# Mutating a minibinder against a Bacillus arginine repressor

The binder covered a patch of the Bacillus arginine repressor made up of an exposed strand edge, the loop leading into it, a neighboring helix and parts of nearby strands. The starting design, a 64-residue minibinder, met this surface with a strand, a helix and several loop residues.

Target sequence: MNYPYGSDEFNIDIDIRRQFIFYASDKKLALVLEKLAHMSVNITGILVAKDKSRKNFVRLVAGAPEGQTQESLRAARRILHNLGIRYKEIEIIVANTETPAGVPGFINQIYGLLWCRTEVKALFFGEENAIFITVSDVRKAIEALTQHCARRCSTDSYCD

Starting binder: MKRVRIRIYEREDGYDVYAPADDFEDFDELEYQRRDLEELKELLELLLDYFKDYDISIEFFPEQ

Here is the predicted structure of the unmutated complex.
């Protein structure tokens, strides 16, 4: 049993977008979201979690489901800058499949291809059930997700 | 005077930029991936404003 469980593999369609990573107080986060809405900038992916200092840790992917435009990116950059929020802007993988909704195993396939090849720093759902994945090495992740005959990472832990 | 080092790495399809985070930020380092040339110009203007009270050095690392 050296192959994926079930033998059902999803076709993985990937896109590379830019994500904004920042910390913000509740009030500043509310202002960011309000100003994005006023400028008609879509958010296709977002993760908000409280950190130890009670600030919000935010991962935000601006832009429409069909594509991330420079106008959307510039709007987000301007809003964050004008609010005095320092941020990172790094690549994020957006993964989709054409397999009908309700078929389980897509996350299992993605994570199983990645965890031994690059650190998976974040994984969350976004608009239209796209999976957003932050990794330490985007190029290795792309290779793992798009190669023919890519092997899942082994979970075999026996000792000799 | 406190010094900040902004590093720019040329990649096949853009520039990766790193800058230190100060004590106010919860990050260890600021990172901006795959800037095209226009984006790099705009980013540098922003970083120079962030660090306007520091001694700033900018280091460029060309692609091999």
């Amino acid at each position: 049993m050296n192959y994926p469980y079930g033998s059902d593999e999803f076709n993985i369609d990937i896109d590379i977008r830019r994500q904004f990573i920042f910390y913000a107080s509740d009030k500043k986060l509310a202002l960011v979201l309000e100003k994005l809405a006023h400028m008609s900038v879509n958010i296709t992916g977002i993760l908000v979690a409280k950190d130890k200092s009670r600030k919000n840790f935010v991962r935000l992917v601006a832009g429409a489901p069909e594509g991330q435009t420079q106008e959307s990116l510039r709007a987000a950059r301007r809003i964050l800058h004008n609010l005095g929020i320092r941020y990172k802007e790094i690549e994020i993988i957006v993964a989709n499949t054409e397999t009908p909704a309700g078929v389980p195993g897509f996350i299992n396939q993605i994570y199983g291809l990645l965890w031994c090849r690059t650190e998976v720093k974040a994984l969350f759902f976004g608009e239209e059930n796209a999976i957003f994945i932050t990794v330490s090495d985007v190029r290795k992740a792309i290779e793992a997700l798009t190669q023919h005959c890519a092997r899942r990472c082994s979970t075999d832990s026996y000792c000799d | 005077m406190k010094r900040v080092r902004i590093r720019i790495y040329e990649r096949e399809d853009g520039y990766d930029v790193y800058a230190p985070a100060d004590d106010f930020e919860d990050f260890d380092e600021l990172e901006y991936q795959r800037r095209d040339l226009e984006e790099l110009k705009e980013l540098l203007e922003l970083l120079l404003d962030y660090f306007k009270d520091y001694d700033i050095s900018i280091e460029f690392f060309p692609e091999q």

All structures and binding changes described here were predicted by computation, and none was checked by measurement. In each round, a script mutated the best design so far, called the reference, and the variant was compared with it. Mutations always refer to the binder.

## Round 1: F51Y

F51Y, in the binder's first helix, was predicted to disfavor binding strongly. Phe51 had only grazed the target's Arg86, and tyrosine added just a hydroxyl, yet the variant could not be placed reliably on the target. The contacts did not explain so large an effect, and the starting design remained the reference.

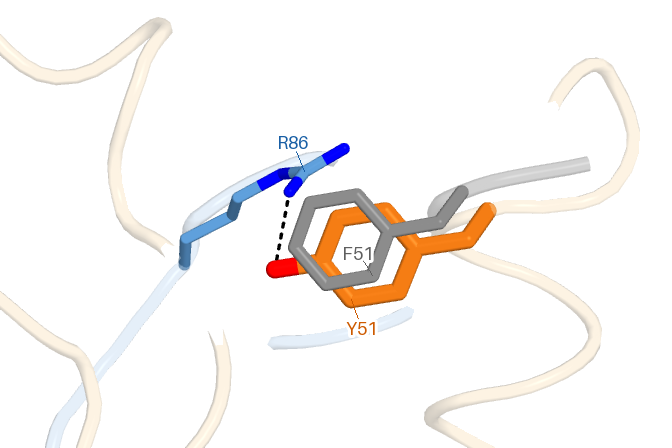
F51Y beside the target's Arg86, with the old side chain gray, the new one orange and target residues blue. In every panel, a dashed line is a polar contact in that particular model; a bond that most other predictions lack is treated as absent in the text.

## Round 2: E25H/R35Y/E38L

Computed against the reference, E25H/R35Y/E38L was strongly negative for binding. In the binder's loops, Glu25 had rested on the target's Arg86, and Arg35 had formed a salt bridge with the target's Glu89. Helical Glu38 had brushed the target's Arg74. All three charges were removed, but without a dependable model of the complex, no single mutation could be blamed. The variant was dropped.

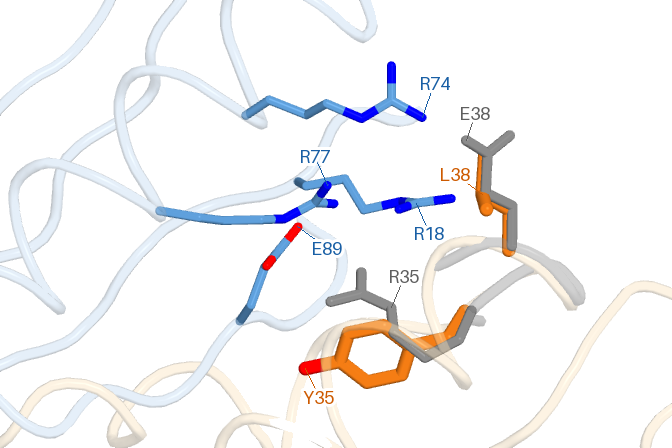
R35Y and E38L overlaid on the reference pose, with the target's Arg18, Arg74, Arg77 and Glu89.

## Round 3: F27M/E39K

Introducing F27M/E39K gave much looser predicted binding. The binder's Phe27, in a loop, had nestled against the target's Ile21, Phe22, Tyr23 and Lys88, while its helical Glu39 had formed salt bridges with the target's Arg18 and Arg77. Methionine lacks the flat ring, and lysine would bring positive charge toward the arginines. Either could have hurt, but the variant's placement was uncertain, and it was discarded.

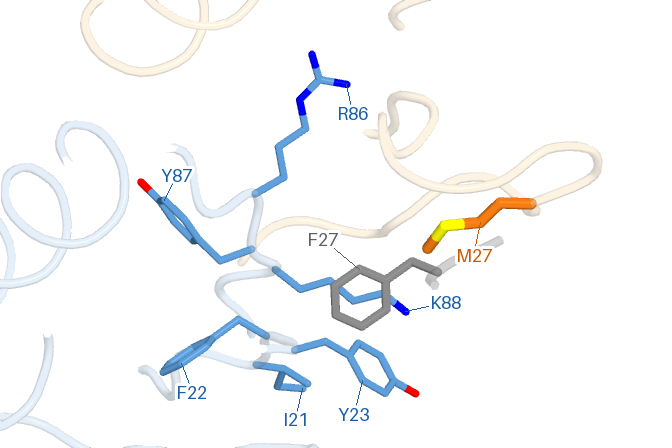
F27M overlaid on the reference pose, near the target's Ile21, Phe22, Tyr23 and Lys88.

## Round 4: E25Y/F27E/Q33R

Built from the reference, E25Y/F27E/Q33R was predicted to be by far the weaker binder. It took the acid away from beside the target's Arg86 and put a charge on Phe27's largely hydrophobic resting place. It also altered the binder's Gln33, whose backbone had paired its third strand with the target's Glu89. No trustworthy complex emerged to separate these effects, so the reference stood.

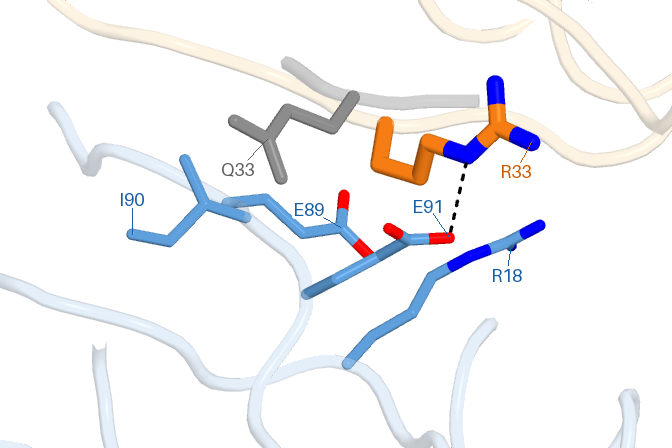
Q33R with the target's Arg18, Glu89, Ile90 and Glu91.

## Round 5: E31T/E38Y/E39G

E31T/E38Y/E39G, within the binding region, greatly disfavored predicted binding. The binder's Glu31 had paired with the target's Glu89 through the backbone, which threonine could in principle also do. The other mutations stripped acids from the helix facing the target's arginines, and glycine tends to destabilize helices. These remained possible causes only, since the binding mode was unresolved. Nothing was kept.

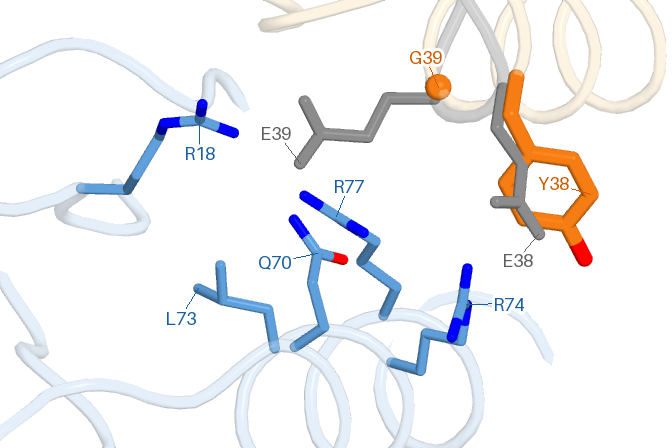
E39G and E38Y overlaid on the reference pose, with the target's Arg18, Gln70, Arg74 and Arg77.

## Round 6: Y32M/E39Y/Y50Q

The computed outcome for Y32M/E39Y/Y50Q was sharply negative for binding. The binder's Tyr32, on the third strand, had lain against the target's Tyr87 and hydrogen-bonded to its backbone. Helical Tyr50 had touched the target's Ile85 and Arg86. Both rings went, along with the Glu39 charge. The variant had no reliable placement from which to judge them individually, and was set aside.

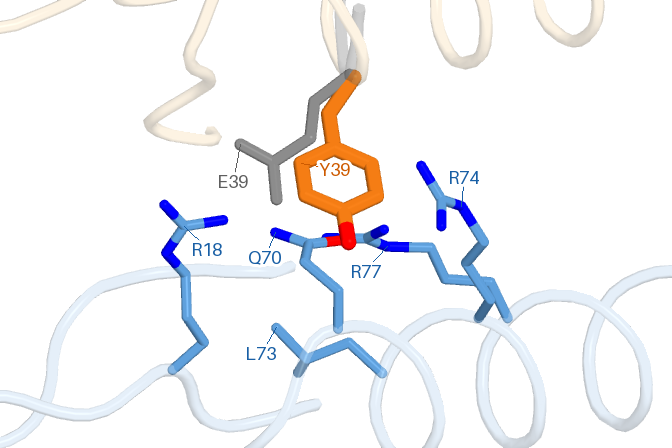
E39Y overlaid on the reference pose, near the target's Arg18, Gln70 and Arg77.

## Round 7: E31D/R34D/E39Q

With E31D/R34D/E39Q, modelled binding became far looser. The binder's Arg34, on the third strand, had leaned on the target's Glu91, so aspartate there risked repulsion. Aspartate at 31 is also a poor strand former, and Gln39 could not make salt bridges. The complex was again too uncertain to assign a cause, and the reference was unchanged.

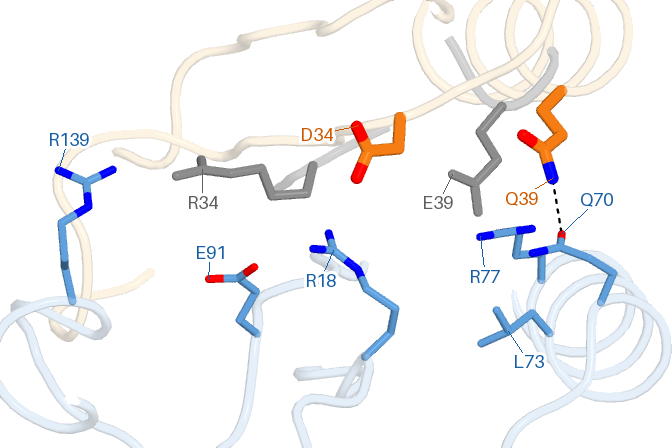
E39Q and R34D with the target's Arg18, Arg77, Glu91 and Arg139.

## Round 8: V4A/R34M/F51Y

The V4A/R34M/F51Y variant was predicted to be the stronger binder and became the reference. The binder's Arg34 had sat near the target's like-charged Arg139, whereas neutral Met34 lay against the target's Glu89. Tyr51 hydrogen-bonded to the target's Arg86, and position 4, on the first strand, made no steady contact before or after. The binder's Arg35 lost its salt bridge with Glu89.

Relief of charge repulsion was a plausible contributor, though no mutation could take sole credit. F51Y had fared badly alone, so its effect apparently depended on its companions.

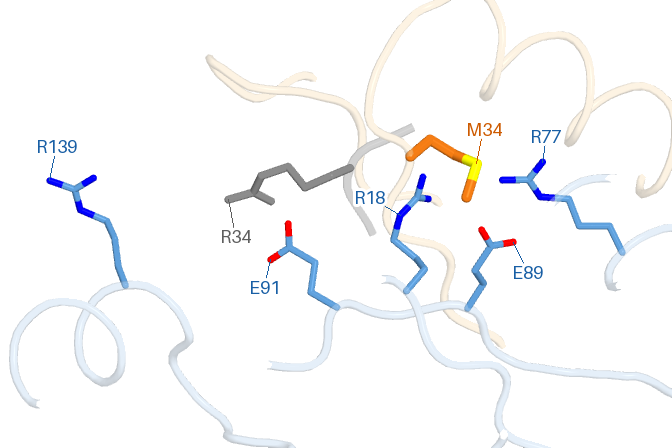
R34M with the target's Arg18, Arg77, Glu89, Glu91 and Arg139.

## Round 9: D13N

D13N, in a binder loop, had a neutral influence on predicted binding. Asp13 had reached the target's Arg139 in the starting design, but had no steady partner in the current reference, and neither did asparagine. There was apparently little to lose, and Asp13 stayed.

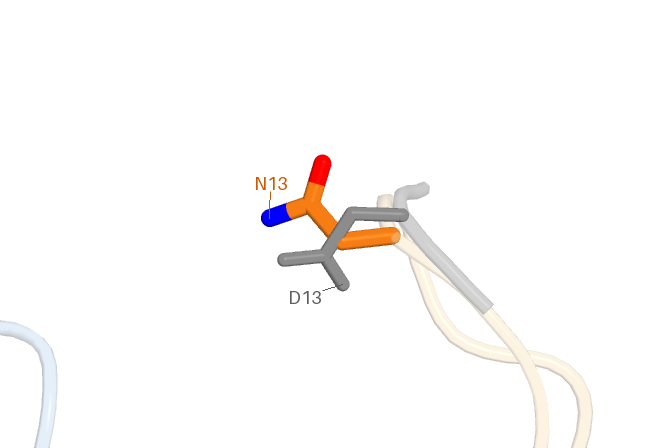
D13N, with no target residue close enough to be drawn.

## Round 10: E39Q

Computed against the reference, E39Q was strongly negative for binding. The binder's Gln39 kept a hydrogen bond to the target's Gln70 but lost the salt bridges with the target's Arg18 and Arg77. Because glutamine is nearly the same size as glutamate, this single mutation pointed to the charge as the important feature. It may also have accounted for part of the losses in rounds 3, 5, 6 and 7. Glu39 was retained.

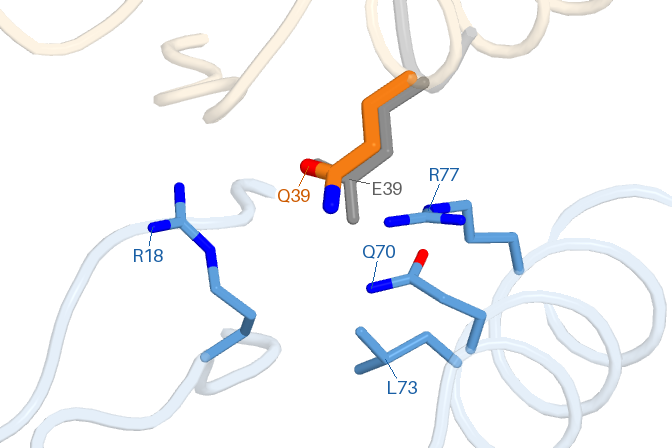
E39Q among the target's Arg18, Gln70, Leu73 and Arg77.

## Round 11: E25M/E42L

Introducing E25M/E42L loosened predicted binding. The binder's Met25 kept contact with the target's Arg86 and added Tyr23, but helical Leu42 only skimmed the target's Arg74, where glutamate had formed a salt bridge. The binder's Asp26 also lost its salt bridge with the target's Lys55. New contacts from the binder's Phe24 seemingly did not make up for the lost charge pairs, and the variant was dropped.

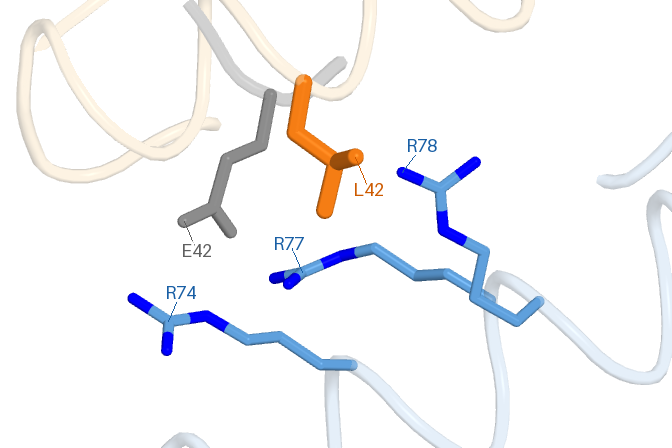
E42L facing the target's Arg74, Arg77 and Arg78.

## Round 12: Y50Q

Made from the reference, Y50Q was the stronger binder in the prediction and was carried forward. The binder's Tyr50 had touched the target's His81 and Arg86 and hydrogen-bonded to the backbone of Ile85. Gln50 kept only the Arg86 contact, so the contacts did not explain the gain. The mutation had also been part of round 6, showing how a useful change can be hidden in a poor combination.

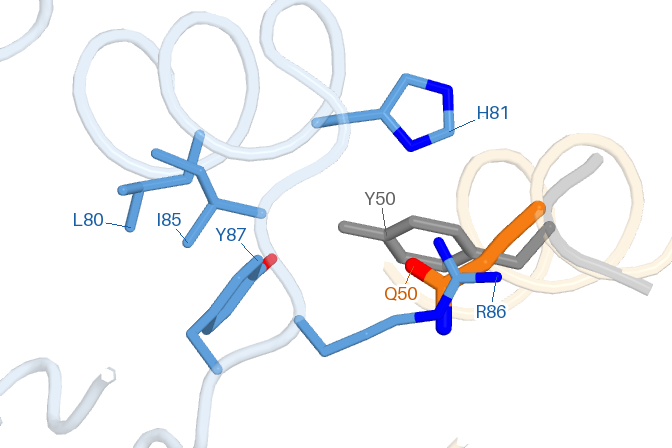
Y50Q near the target's His81, Ile85 and Arg86.

## Round 13: Q33E/L46V

Q33E/L46V, within the binding region, heavily disfavored predicted binding. The binder's Glu33 preserved the strand's hydrogen bonds but placed a negative charge beside the target's Glu91. On the helix, the shorter Val46 still reached the target's His81 but no longer Arg77. Repulsion, poorer packing or both may have been responsible, and neither mutation was kept.

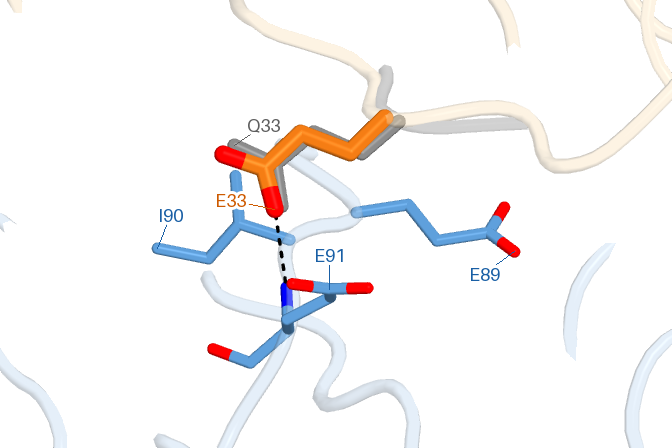
Q33E beside the target's Glu89, Ile90 and Glu91.

## Round 14: D22K/M34K

The computed result for D22K/M34K was markedly negative for binding. In a binder loop, Lys22 turned a salt bridge with the target's Arg86 into a like-charge encounter. Lys34 gained a salt bridge with the target's Glu89 but also approached Arg18 and Arg77. Repulsion from these arginines probably outweighed the new pairing, and the reference stood.

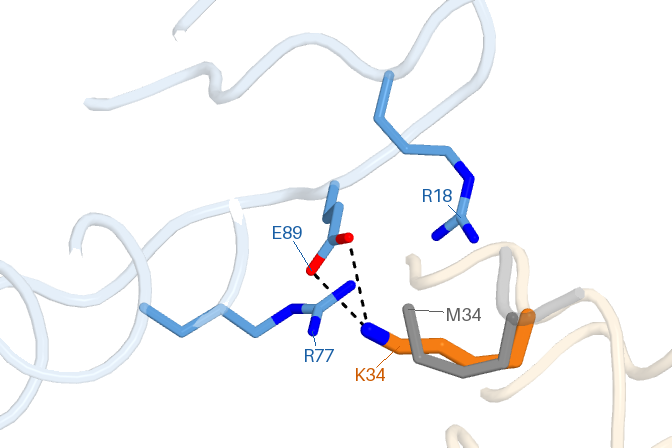
M34K with the target's Arg18, Arg77 and Glu89.

## Round 15: A19V/P20V

With A19V/P20V, predicted binding tightened, and this variant became the reference. Neither position, on the binder's second strand, steadily touched the target before or after. Valine suits strands, while proline lacks a backbone hydrogen-bond donor, so the pair may have steadied the strand and repositioned the following loop. In that loop, Asp23 took over from Asp22 in the salt bridge with the target's Arg86, and Phe24 settled against the same arginine.

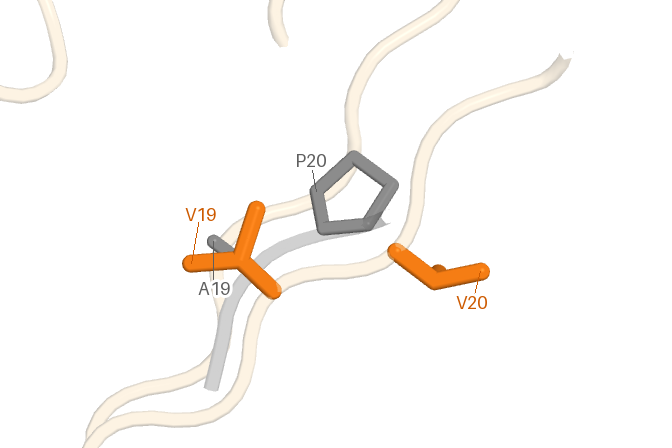
A19V and P20V, with no target residue near enough to be drawn.

## Round 16: D13E/F27R/M34K

The D13E/F27R/M34K variant was expected to be much the weaker binder and was discarded. The binder's Glu13 kept the salt bridge that Asp13 made with the target's Arg139 in this reference. Arg27, however, lost all of Phe27's packing, and neighboring Asp26 let go of the target's Tyr23 and Lys55. Lys34 again paired with the target's Glu89 while nearing Arg18 and Arg77. The new positive residues were the likelier causes.

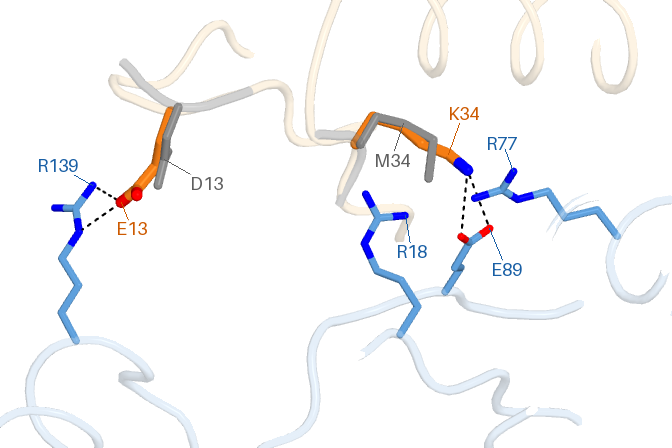
M34K and D13E with the target's Arg18, Arg77, Glu89 and Arg139.

## Round 17: Q33Y

Q33Y, on the binder's third strand, had a neutral influence on modelled binding. Tyr33 kept the backbone hydrogen bonds to the target's Arg18 and Glu89. It traded contact with the target's Ile90 and a hydrogen bond to the Glu91 backbone for packing against Arg18 and Glu91. The exchange appeared even, and Gln33 stayed.

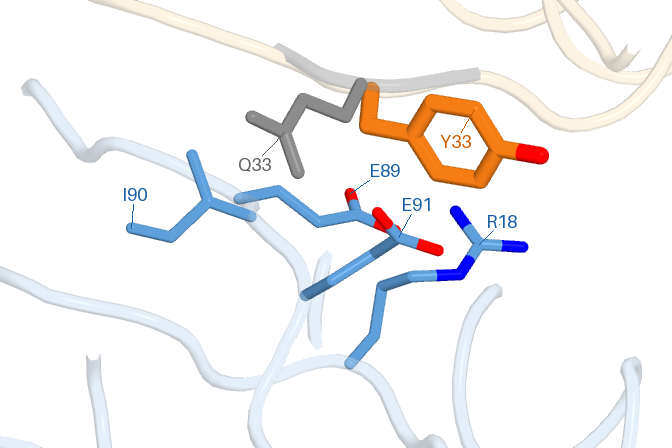
Q33Y with the target's Arg18, Glu89, Ile90 and Glu91.

## Round 18: D26Y

Computed against the reference, D26Y was flat for binding. The binder's Tyr26 gave up the salt bridge with the target's Lys55 but still lay against Lys55 and Tyr23. The ring may have compensated for the lost charge, or this salt bridge may have mattered little. Asp26 was retained.

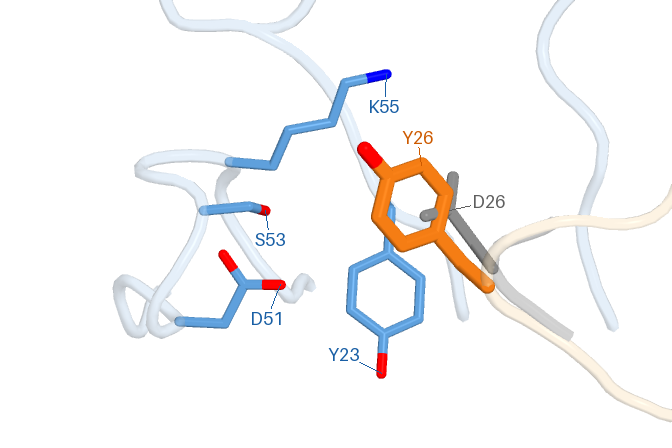
D26Y near the target's Tyr23, Asp51, Ser53 and Lys55.

## The resulting design

The best design came from round 15 and carried V4A/A19V/P20V/R34M/Y50Q/F51Y. Its interface was modelled with confidence, and it was predicted to bind far better than the starting design.

Final binder: MKRARIRIYEREDGYDVYVVADDFEDFDELEYQMRDLEELKELLELLLDQYKDYDISIEFFPEQ

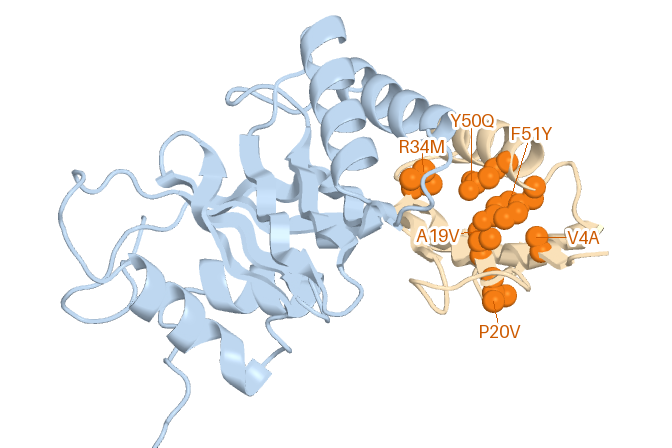
The final complex, with the target pale blue, the binder pale orange and side chains that differ from the start as orange spheres.

## What this target wants from a binder

The predictions favored acidic side chains facing the target's arginines. The clearest case was the binder's Glu39, between the target's Arg18 and Arg77, where even glutamine was costly. In the final model, the binder's Glu38 and Glu42 also paired with the target's Arg74, and its Asp23 with Arg86, although none of these was tested alone.

Binder residues 31 to 33 formed a strand along the target's Tyr87 to Glu91. The best design also kept an aromatic Phe27 against the target's Ile21, Phe22, Tyr23 and Lys88, a leucine at 46 reaching the target's Arg77 and His81, and a neutral methionine at 34. Changes at these three positions came only in combinations, so those preferences were tentative.

Glutamine was favored over tyrosine at binder position 50, and the valine pair at 19 and 20 helped without touching the target. Positions 26 and 33 each tolerated tyrosine, and position 13 tolerated asparagine.

Above all, the predictions argued against removing the charge at binder position 39. Less directly, they discouraged lysine at 22 or 34, a charged residue at 27, and an acid at 33 beside the target's Glu91.